# An antibody Fv against an ABM domain-containing protein

Our target is an ABM domain-containing protein from Pseudomonadota: MLLLLAQLQAKTAARGEVKTILERLVASTQDEAGNIFYAVHQQQDQPDNFMVYELYRDQAACDVHLQSEPVTAALQGMEALLENPPVITFCDTLAHTSMKA

Our starting binder is an antibody Fv: VH: EVQLVQSGAEVKKPGESLKISCKGSGYNFLLPSMGWVRQMPGKGLEWMGLILPLNSNKEYSPSFQGQVTISADKSITTAYLQWSSLKASDTAMYYCARALTIRNLALASWGQGTLVTVSS VL: DIVMTQTPLSSPVTLGQPASISCRSSQSLVDNHGNNRLSWLQQRPGQPPRLLIYEASNRASGVPDRFSGSGAGTDFTLKISRVEAEDVGVYYCMQTLQFPLTFGGGTKVEIK

Modelled complex:
Amino acid sequence: MLLLLAQLQAKTAARGEVKTILERLVASTQDEAGNIFYAVHQQQDQPDNFMVYELYRDQAACDVHLQSEPVTAALQGMEALLENPPVITFCDTLAHTSMKA
Amino acid sequence: EVQLVQSGAEVKKPGESLKISCKGSGYNFLLPSMGWVRQMPGKGLEWMGLILPLNSNKEYSPSFQGQVTISADKSITTAYLQWSSLKASDTAMYYCARALTIRNLALASWGQGTLVTVSS
Amino acid sequence: DIVMTQTPLSSPVTLGQPASISCRSSQSLVDNHGNNRLSWLQQRPGQPPRLLIYEASNRASGVPDRFSGSGAGTDFTLKISRVEAEDVGVYYCMQTLQFPLTFGGGTKVEIK
């Protein structure tokens, strides 16, 4: 399994729009067979900061997501809305719990 | 479809500046690195460097470090290769090439090339 | 820097016969996940290069199955099972394990 962790800092005035774009990405990612889990988080004490936790079966599945039209449109649409470029980190999954019902 | 369209051929004199361009379309311009490759007349391929458009991080071949500047303009999906002072030895074909993915640097798509001729 | 050495420098081939091109690296091209970071490019006369093979053995999209890559570590081979007229050109190997990215010197395939 492969983790992609994305960190995004919205401009304060654009926070709501960034949130909406990221929520749409959750919806479009639901149909990706290679995505295991996709969650958008907002930092409790710094609400302009968003984190996207993305688990993929492998690197190829992650590449499919990153090359997709929804992601392309989202990154283009957010460029003027963020304080800085997104920070993207790739990790190999070493261990995890069993999925719970 | 992925397309990389380069600016047209250039005829320059030693000491002149030059900036050539490579416009990408049909893919997420921000995520795959864009590389530059030199081919001197009748010679093989030489990797010059690359840029990751997402954050403007760059890597240069030691042979080209300080000789050229690589840059990108995300708003028009265009990468650039620039000389401040051309030499006759810069006469070559210059290609841009897109990495396959953000993590796979295999050069998957290539521009048509820009011929740069530098002579007195 | 990783030095890439190709042999032969020139490979004249009869149409319909196989061709084999060798690439040797000065150090292992295996990454931390066991992938061989080697690709093969084709440059037809007067054209830009094109990607044929990545990660030693994966054909790029649209590449005919008469092209195959094999090898691991420091020794890699590109094979053309039945050479066609359109296969004339120069073939390059390229390592993408570490910067600077480096090419082999090229192998010219031509019809005799």
């Amino acid at each position: 399994m492969l983790l992609l962790l994305a960190q995004l800092q919205a401009k304060t005035a654009a926070r709501g729009e960034v949130k909406t774009i990221l929520e749409r990405l959750v919806a479009s990612t639901q149909d990706e067979a290679g995505n295991i889990f996709y969650a958008v988080h907002q930092q409790q004490d710094q609400p302009d900061n968003f984190m996207v936790y993305e688990l993929y079966r492998d690197q190829a599945a992650c590449d499919v997501h990153l090359q997709s039209e929804p992601v392309t449109a989202a990154l283009q649409g957010m460029e003027a809305l963020l304080e800085n470029p997104p920070v993207i980190t790739f990790c190999d999954t070493l261990a995890h719990t069993s999925m719970k019902a | 479809e992925v397309q990389l369209v380069q600016s047209g051929a250039e005829v320059k004199k030693p000491g002149e500046s030059l900036k050539i361009s490579c416009k990408g379309s049909g893919y997420n311009f921000l995520l795959p690195s864009m590389g530059w490759v030199r081919q001197m007349p009748g010679k093989g391929l030489e990797w010059m460097g690359l840029i990751l458009p997402l954050n403007s991080n760059k890597e240069y071949s030691p042979s080209f470090q300080g000789q050229v500047t690589i840059s990108a303009d995300k708003s028009i999906t265009t990468a650039y290769l620039q000389w401040s002072s051309l030499k006759a030895s810069d006469t070559a074909m210059y290609y841009c090439a897109r990495a396959l993915t953000i993590r796979n640097l295999a050069l998957a798509s290539w521009g048509q090339g820009t011929l740069v001729t530098v002579s007195s | 820097d990783i030095v890439m050495t190709q042999t032969p420098l020139s490979s004249p081939v009869t149409l319909g016969q196989p061709a084999s091109i060798s690439c040797r690296s000065s150090q292992s091209l295996v990454d931390n996940h066991g992938n061989n970071r080697l690709s093969w490019l084709q440059q037809r006369p007067g054209q830009p290069p094109r990607l044929l093979i990545y990660e030693a053995s994966n054909r790029a999209s649209g590449v005919p199955d008469r092209f195959s890559g094999s090898g691991a570590g420091t020794d890699f081979t590109l094979k053309i099972s039945r050479v066609e007229a359109e296969d004339v050109g120069v073939y390059y190997c390229m390592q993408t394990l570490q910067f600077p990215l480096t090419f082999g010197g090229g192998t010219k395939v031509e019809i005799k």

Let's look at the site, numbering each chain sequentially rather than by an antibody scheme. On the target's helices, VH Asn28, Leu30 and Leu31 of CDR-H1 cover Leu66, Thr72 and Leu75, while framework VH Lys74 pairs with Glu79. CDR-H2 meets the target's Pro85, Pro86 and Ile88. CDR-H3 reaches from the helical surface to Phe90 on a target strand, and VL His33 hydrogen-bonds to the target's Asp92.

Each trial makes one substitution in the parent sequence, meaning the best design so far. All structures and binding effects here are computed rather than measured, and they may be mistaken.

## The strands and the proline loop

We begin in CDR-H2. As a result of VH L54R, predicted affinity decreases sharply. The leucine rests against the target's Pro86 and Ile88, whereas the arginine variant cannot be placed reliably on the target. Those neighbors are nonpolar, so a long, charged side chain probably finds nothing to repay the cost of shedding its water. We keep leucine.

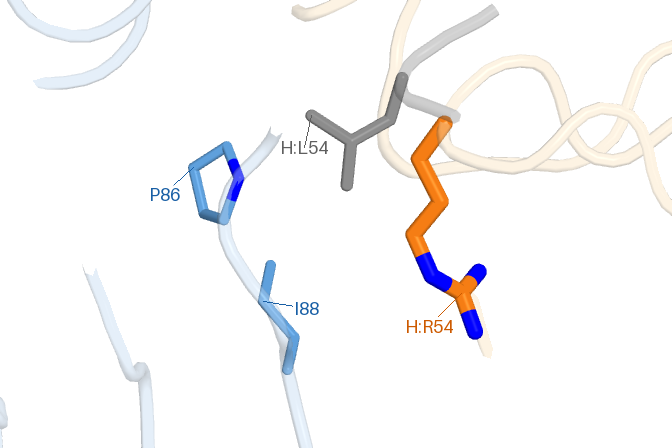
VH L54R, with the old side chain in gray, the new one in orange, and the target's Pro86 and Ile88 in blue. In every panel, a dashed line is a polar contact in that particular model; the discussion ignores those that don't recur across predictions.

Now move to CDR-H3. Swapped into the parent sequence, VH I102F greatly boosts predicted binding. Isoleucine touches only the target's Phe90, while phenylalanine also reaches Leu66 and Ile88. The broad ring seems to fill a hydrophobic space between helix and strand, with an aromatic partner beside it. We carry VH Phe102 forward.

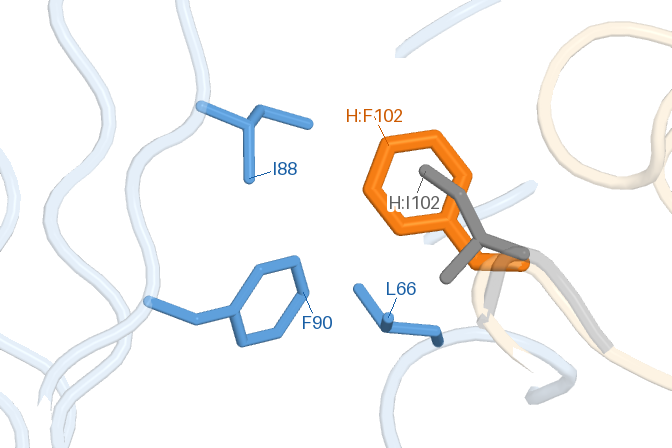
VH I102F beside the target's Leu66, Ile88 and Phe90.

## The helical face

What about CDR-H1? Adding VH N28H to the binder should make binding much weaker. Asparagine hydrogen-bonds to the backbone of the target's Leu66 and lies against Thr72. With histidine, no convincing complex emerges, so we can only suspect that the ring is too bulky this close to the helix. Asparagine stays.

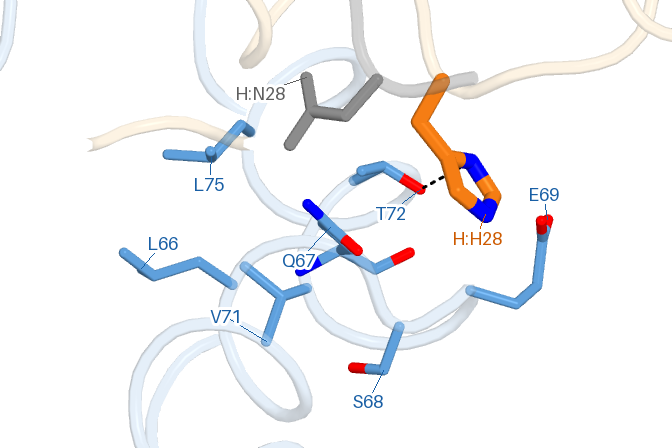
VH N28H with nearby target residues, including Leu66, Gln67 and Thr72.

Two positions along, binding after VH L30R is predicted to be stronger. Leucine contacts the target's Leu75 alone. Arginine keeps that contact, extends to Gln76 and forms a salt bridge with Glu79, while VH Asn28 gains a hydrogen bond to the target's Thr72. Arginine offers both a hydrocarbon stem and a charged tip, and this trial alone cannot tell us which matters. VH Arg30 joins the parent sequence.

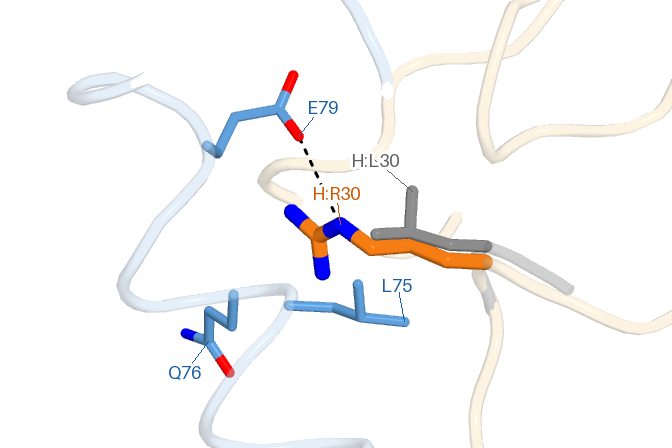
VH L30R alongside the target's Leu75, Gln76 and Glu79.

## Around the target's Gln59, Gln67 and Pro86

We next evaluate VH R103I, which badly hurts predicted binding. In the current parent sequence, this CDR-H3 arginine lies against the target's Gln59 and Phe90 and hydrogen-bonds to the glutamine. The isoleucine variant yields no dependable binding arrangement. A short, branched side chain cannot make that hydrogen bond and probably cannot span both partners, so we retain arginine.

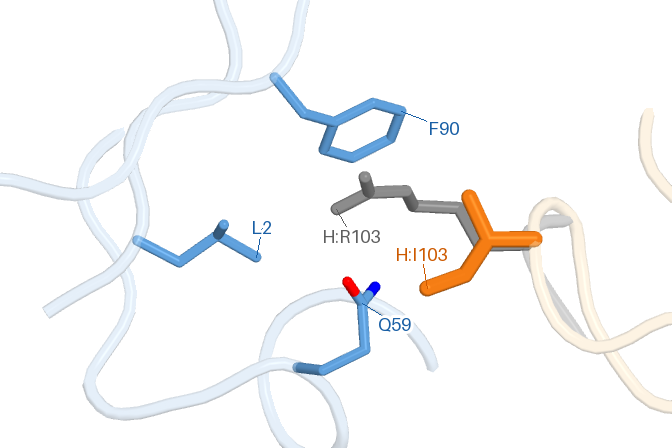
VH R103I, laid onto the earlier design's pose, with the target's Leu2, Gln59 and Phe90.

Back in CDR-H1, computed affinity increases as a result of VH P32L. Proline has no lasting contact with the target, but leucine settles against Gln67. VH Asn28 now touches that glutamine too and hydrogen-bonds to it through its own backbone, although VH Arg103 loses its packing against the target's Gln59. The gain may come from the added surface, from releasing proline's constraint on the loop, or from both. We adopt VH Leu32.

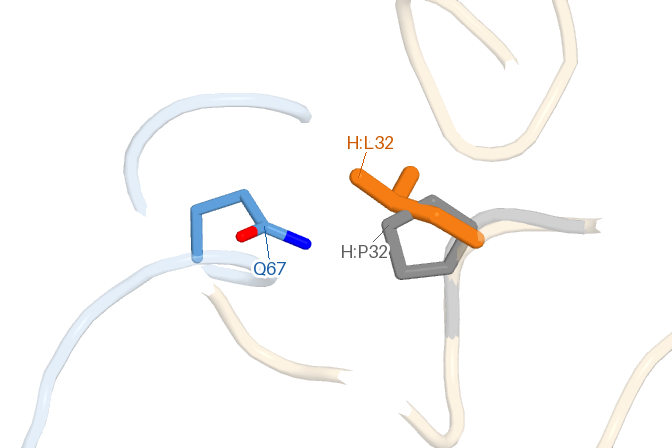
VH P32L next to the target's Gln67.

Swapped into the parent sequence, VH L54F impairs modelled binding. By this stage the leucine touches only the target's Pro86, while phenylalanine touches Pro85, Pro86 and Ile88. Meanwhile, VH Asn28 loses its contacts with the target's Gln67. The contacts don't clearly explain the result, though the larger ring may shift how the antibody sits. Notice that touching more residues need not mean fitting better. Leucine remains.

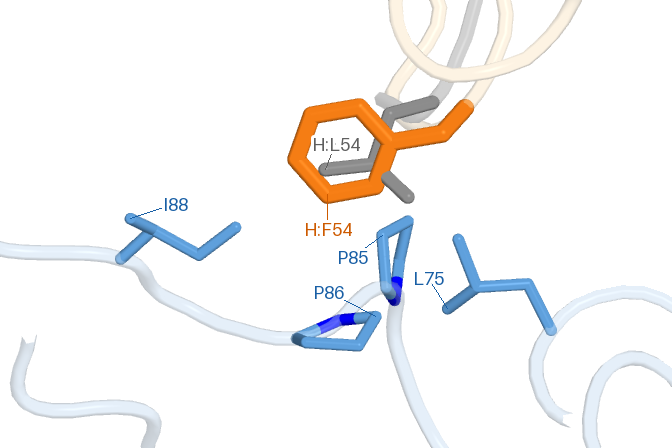
VH L54F among the target's Leu75, Pro85, Pro86 and Ile88.

## CDR-H1 along the target's Thr72 and Leu75

Adding VH R30Y to the binder should leave binding about the same. Tyrosine covers the target's Leu75 and Gln76, as arginine does, but makes no salt bridge to Glu79. The contacts between VH Asn28 and the target's Gln67 also disappear. We can infer that neither the bridge nor those contacts are essential. With nothing gained, we keep arginine.

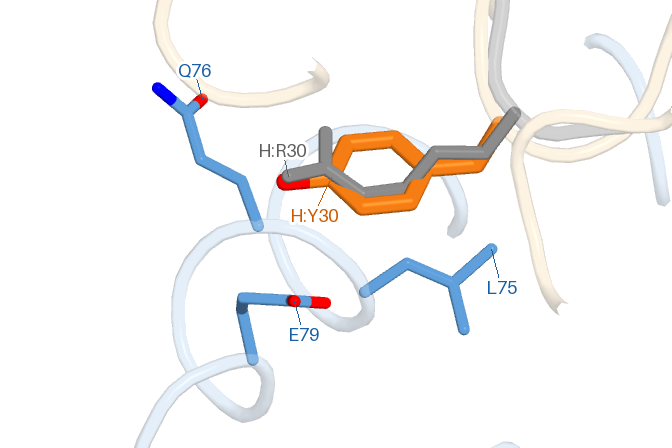
VH R30Y facing the target's Leu75, Gln76 and Glu79.

Next door, binding after VH L31W is expected to be far weaker. The leucine nestles against the target's Leu66 and Leu75, and with tryptophan we get no trustworthy placement of the antibody. Both side chains are hydrophobic, so the likely problem is room for the double ring. We stay with leucine.

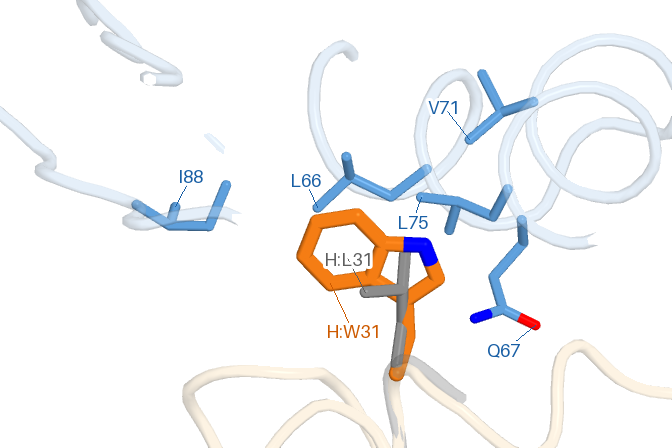
VH L31W with surrounding target residues, including Leu66, Val71 and Leu75.

We then evaluate VH R30I, which neither helps nor hurts predicted binding appreciably. Isoleucine preserves the contacts with the target's Leu75 and Gln76 and gives up the salt bridge. Elsewhere, the VH Lys74 backbone gains a hydrogen bond to the target's Gln76, VH Asn28 lets go of Gln67, and VL His33 stops resting against Asp92.

So compare our variants at VH position 30. Arginine, tyrosine and isoleucine fare alike, and all reach the target's Gln76, which the original leucine does not. That suggests coverage of the helix matters more than charge. The parent sequence keeps arginine.

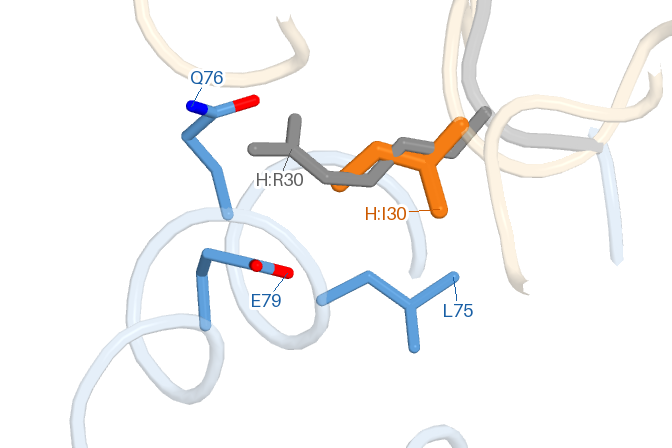
VH R30I beside the target's Leu75, Gln76 and Glu79.

With VH N28G, predicted affinity roughly holds. The parent's asparagine hydrogen-bonds with the target's Leu66, Gln67 and Thr72, yet glycine merely grazes Thr72. The contacts alone don't account for this tolerance. Perhaps those bonds earn little more than the bonds to water they replace. The result also fits our suspicion that histidine's problem is bulk. We leave asparagine in place.

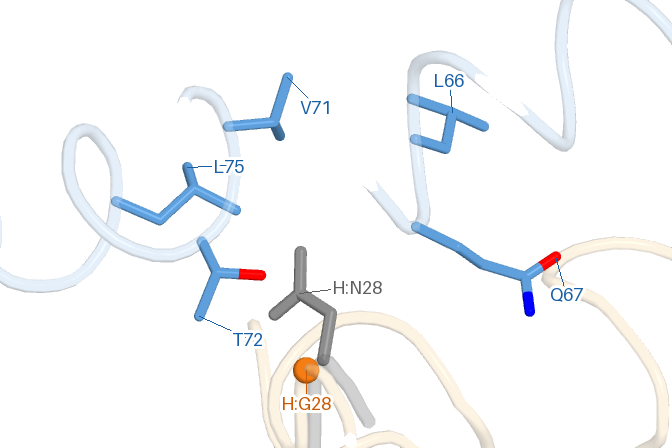
VH N28G near the target's Leu66, Gln67 and Thr72.

## The target's Leu66 patch and the binder's periphery

Return to CDR-H3. Swapped into the parent sequence, VH F102N severely impairs predicted binding. Asparagine still touches the target's Phe90 but loses Leu66 and Ile88. Both isoleucine and asparagine miss those partners, and both fare far worse than phenylalanine, which argues for a large nonpolar group bridging the patch. VH Phe102 stays.

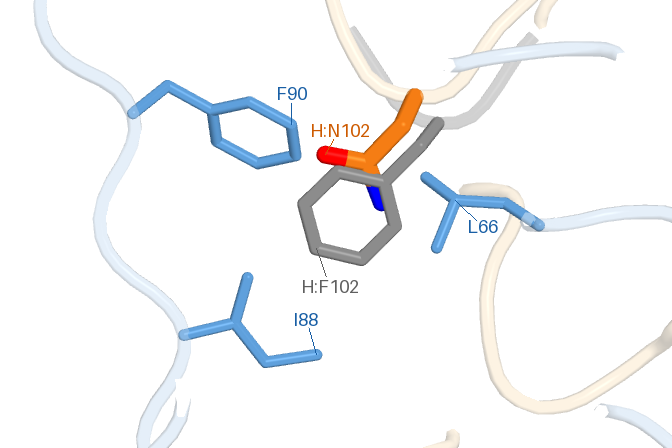
VH F102N with the target's Leu66, Ile88 and Phe90.

Adding VH N28D to the binder should make binding much weaker. Asparagine sits against the target's Gln67 and Thr72 and bonds to the Leu66 backbone, while the aspartate variant gives no credible complex. Aspartate is nearly the same shape, but it is charged and its side chain cannot donate a hydrogen bond. Since glycine is tolerated, a missing bond is not explanation enough. More likely, a negative charge is costly beside the target's backbone oxygens. We keep asparagine.

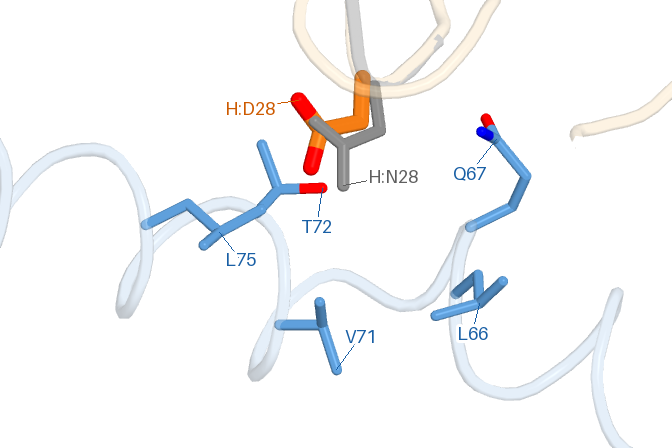
VH N28D, laid onto the earlier design's pose, near the target's Leu66, Gln67 and Thr72.

In CDR-H2 we evaluate VH K58I, which makes little difference to computed binding. Neither lysine nor isoleucine stays in contact with the target, which presumably explains why trading a charge for a hydrocarbon goes unnoticed. Lysine is retained.

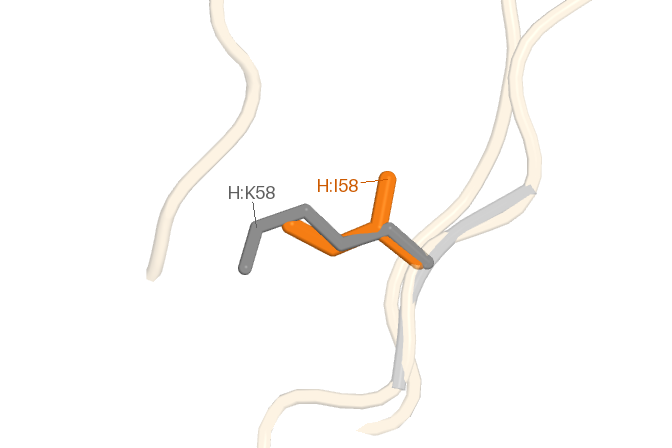
VH K58I, with no target residue close enough to be drawn.

With VH L31I in CDR-H1, modelled affinity holds about level. Isoleucine keeps the contact with the target's Leu66 but loses Leu75, and VH Asn28 again parts from the target's Gln67. Set beside the tryptophan result, this suggests that the position accepts a change in branching more readily than a large increase in size. We keep leucine.

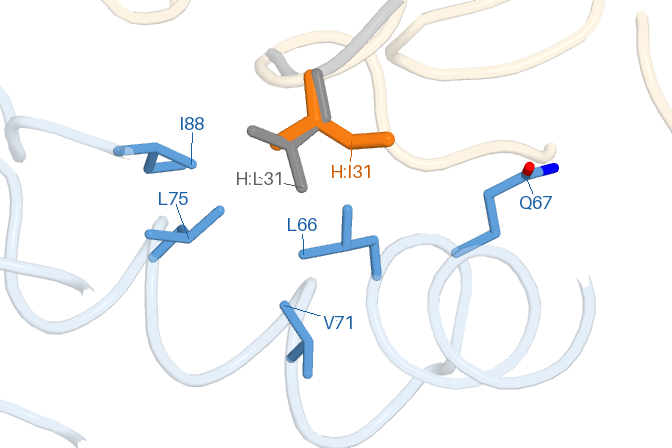
VH L31I among target residues including Leu66, Val71 and Leu75.

## The interface as a whole

The best design of the series combines VH L30R, P32L and I102F with an unchanged VL. It is predicted to bind far more strongly than the starting antibody, and its interface is modelled with confidence.

Here is its sequence: VH: EVQLVQSGAEVKKPGESLKISCKGSGYNFRLLSMGWVRQMPGKGLEWMGLILPLNSNKEYSPSFQGQVTISADKSITTAYLQWSSLKASDTAMYYCARALTFRNLALASWGQGTLVTVSS VL: DIVMTQTPLSSPVTLGQPASISCRSSQSLVDNHGNNRLSWLQQRPGQPPRLLIYEASNRASGVPDRFSGSGAGTDFTLKISRVEAEDVGVYYCMQTLQFPLTFGGGTKVEIK

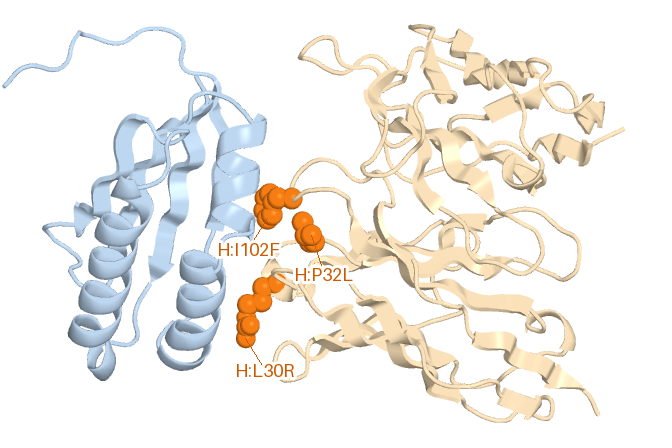
The whole final complex, with the target in pale blue, the binder in pale orange, and the side chains that differ from the start as orange spheres.

So what does this target want? The predictions favor hydrophobic side chains of suitable size. Above all, that means phenylalanine at VH 102, spanning the target's Leu66, Ile88 and Phe90. Around it, they favor leucine or isoleucine at VH 31 against the target's Leu66, leucine at VH 32 against Gln67, and leucine at VH 54 against Pro86.

At VH 103 they favor arginine, long and polar enough to link the target's Gln59 and Phe90. VH 30 is more permissive, with arginine, tyrosine and isoleucine all covering the target's Leu75 and Gln76. VH 28 does best small and neutral, as asparagine or glycine.

Finally, the predictions argue against histidine or aspartate at VH 28, tryptophan at VH 31, arginine or phenylalanine at VH 54, and shorter side chains at VH 102 and 103. The designs they favor match size and chemistry to each patch of the target, and an extra contact is no guarantee of a gain.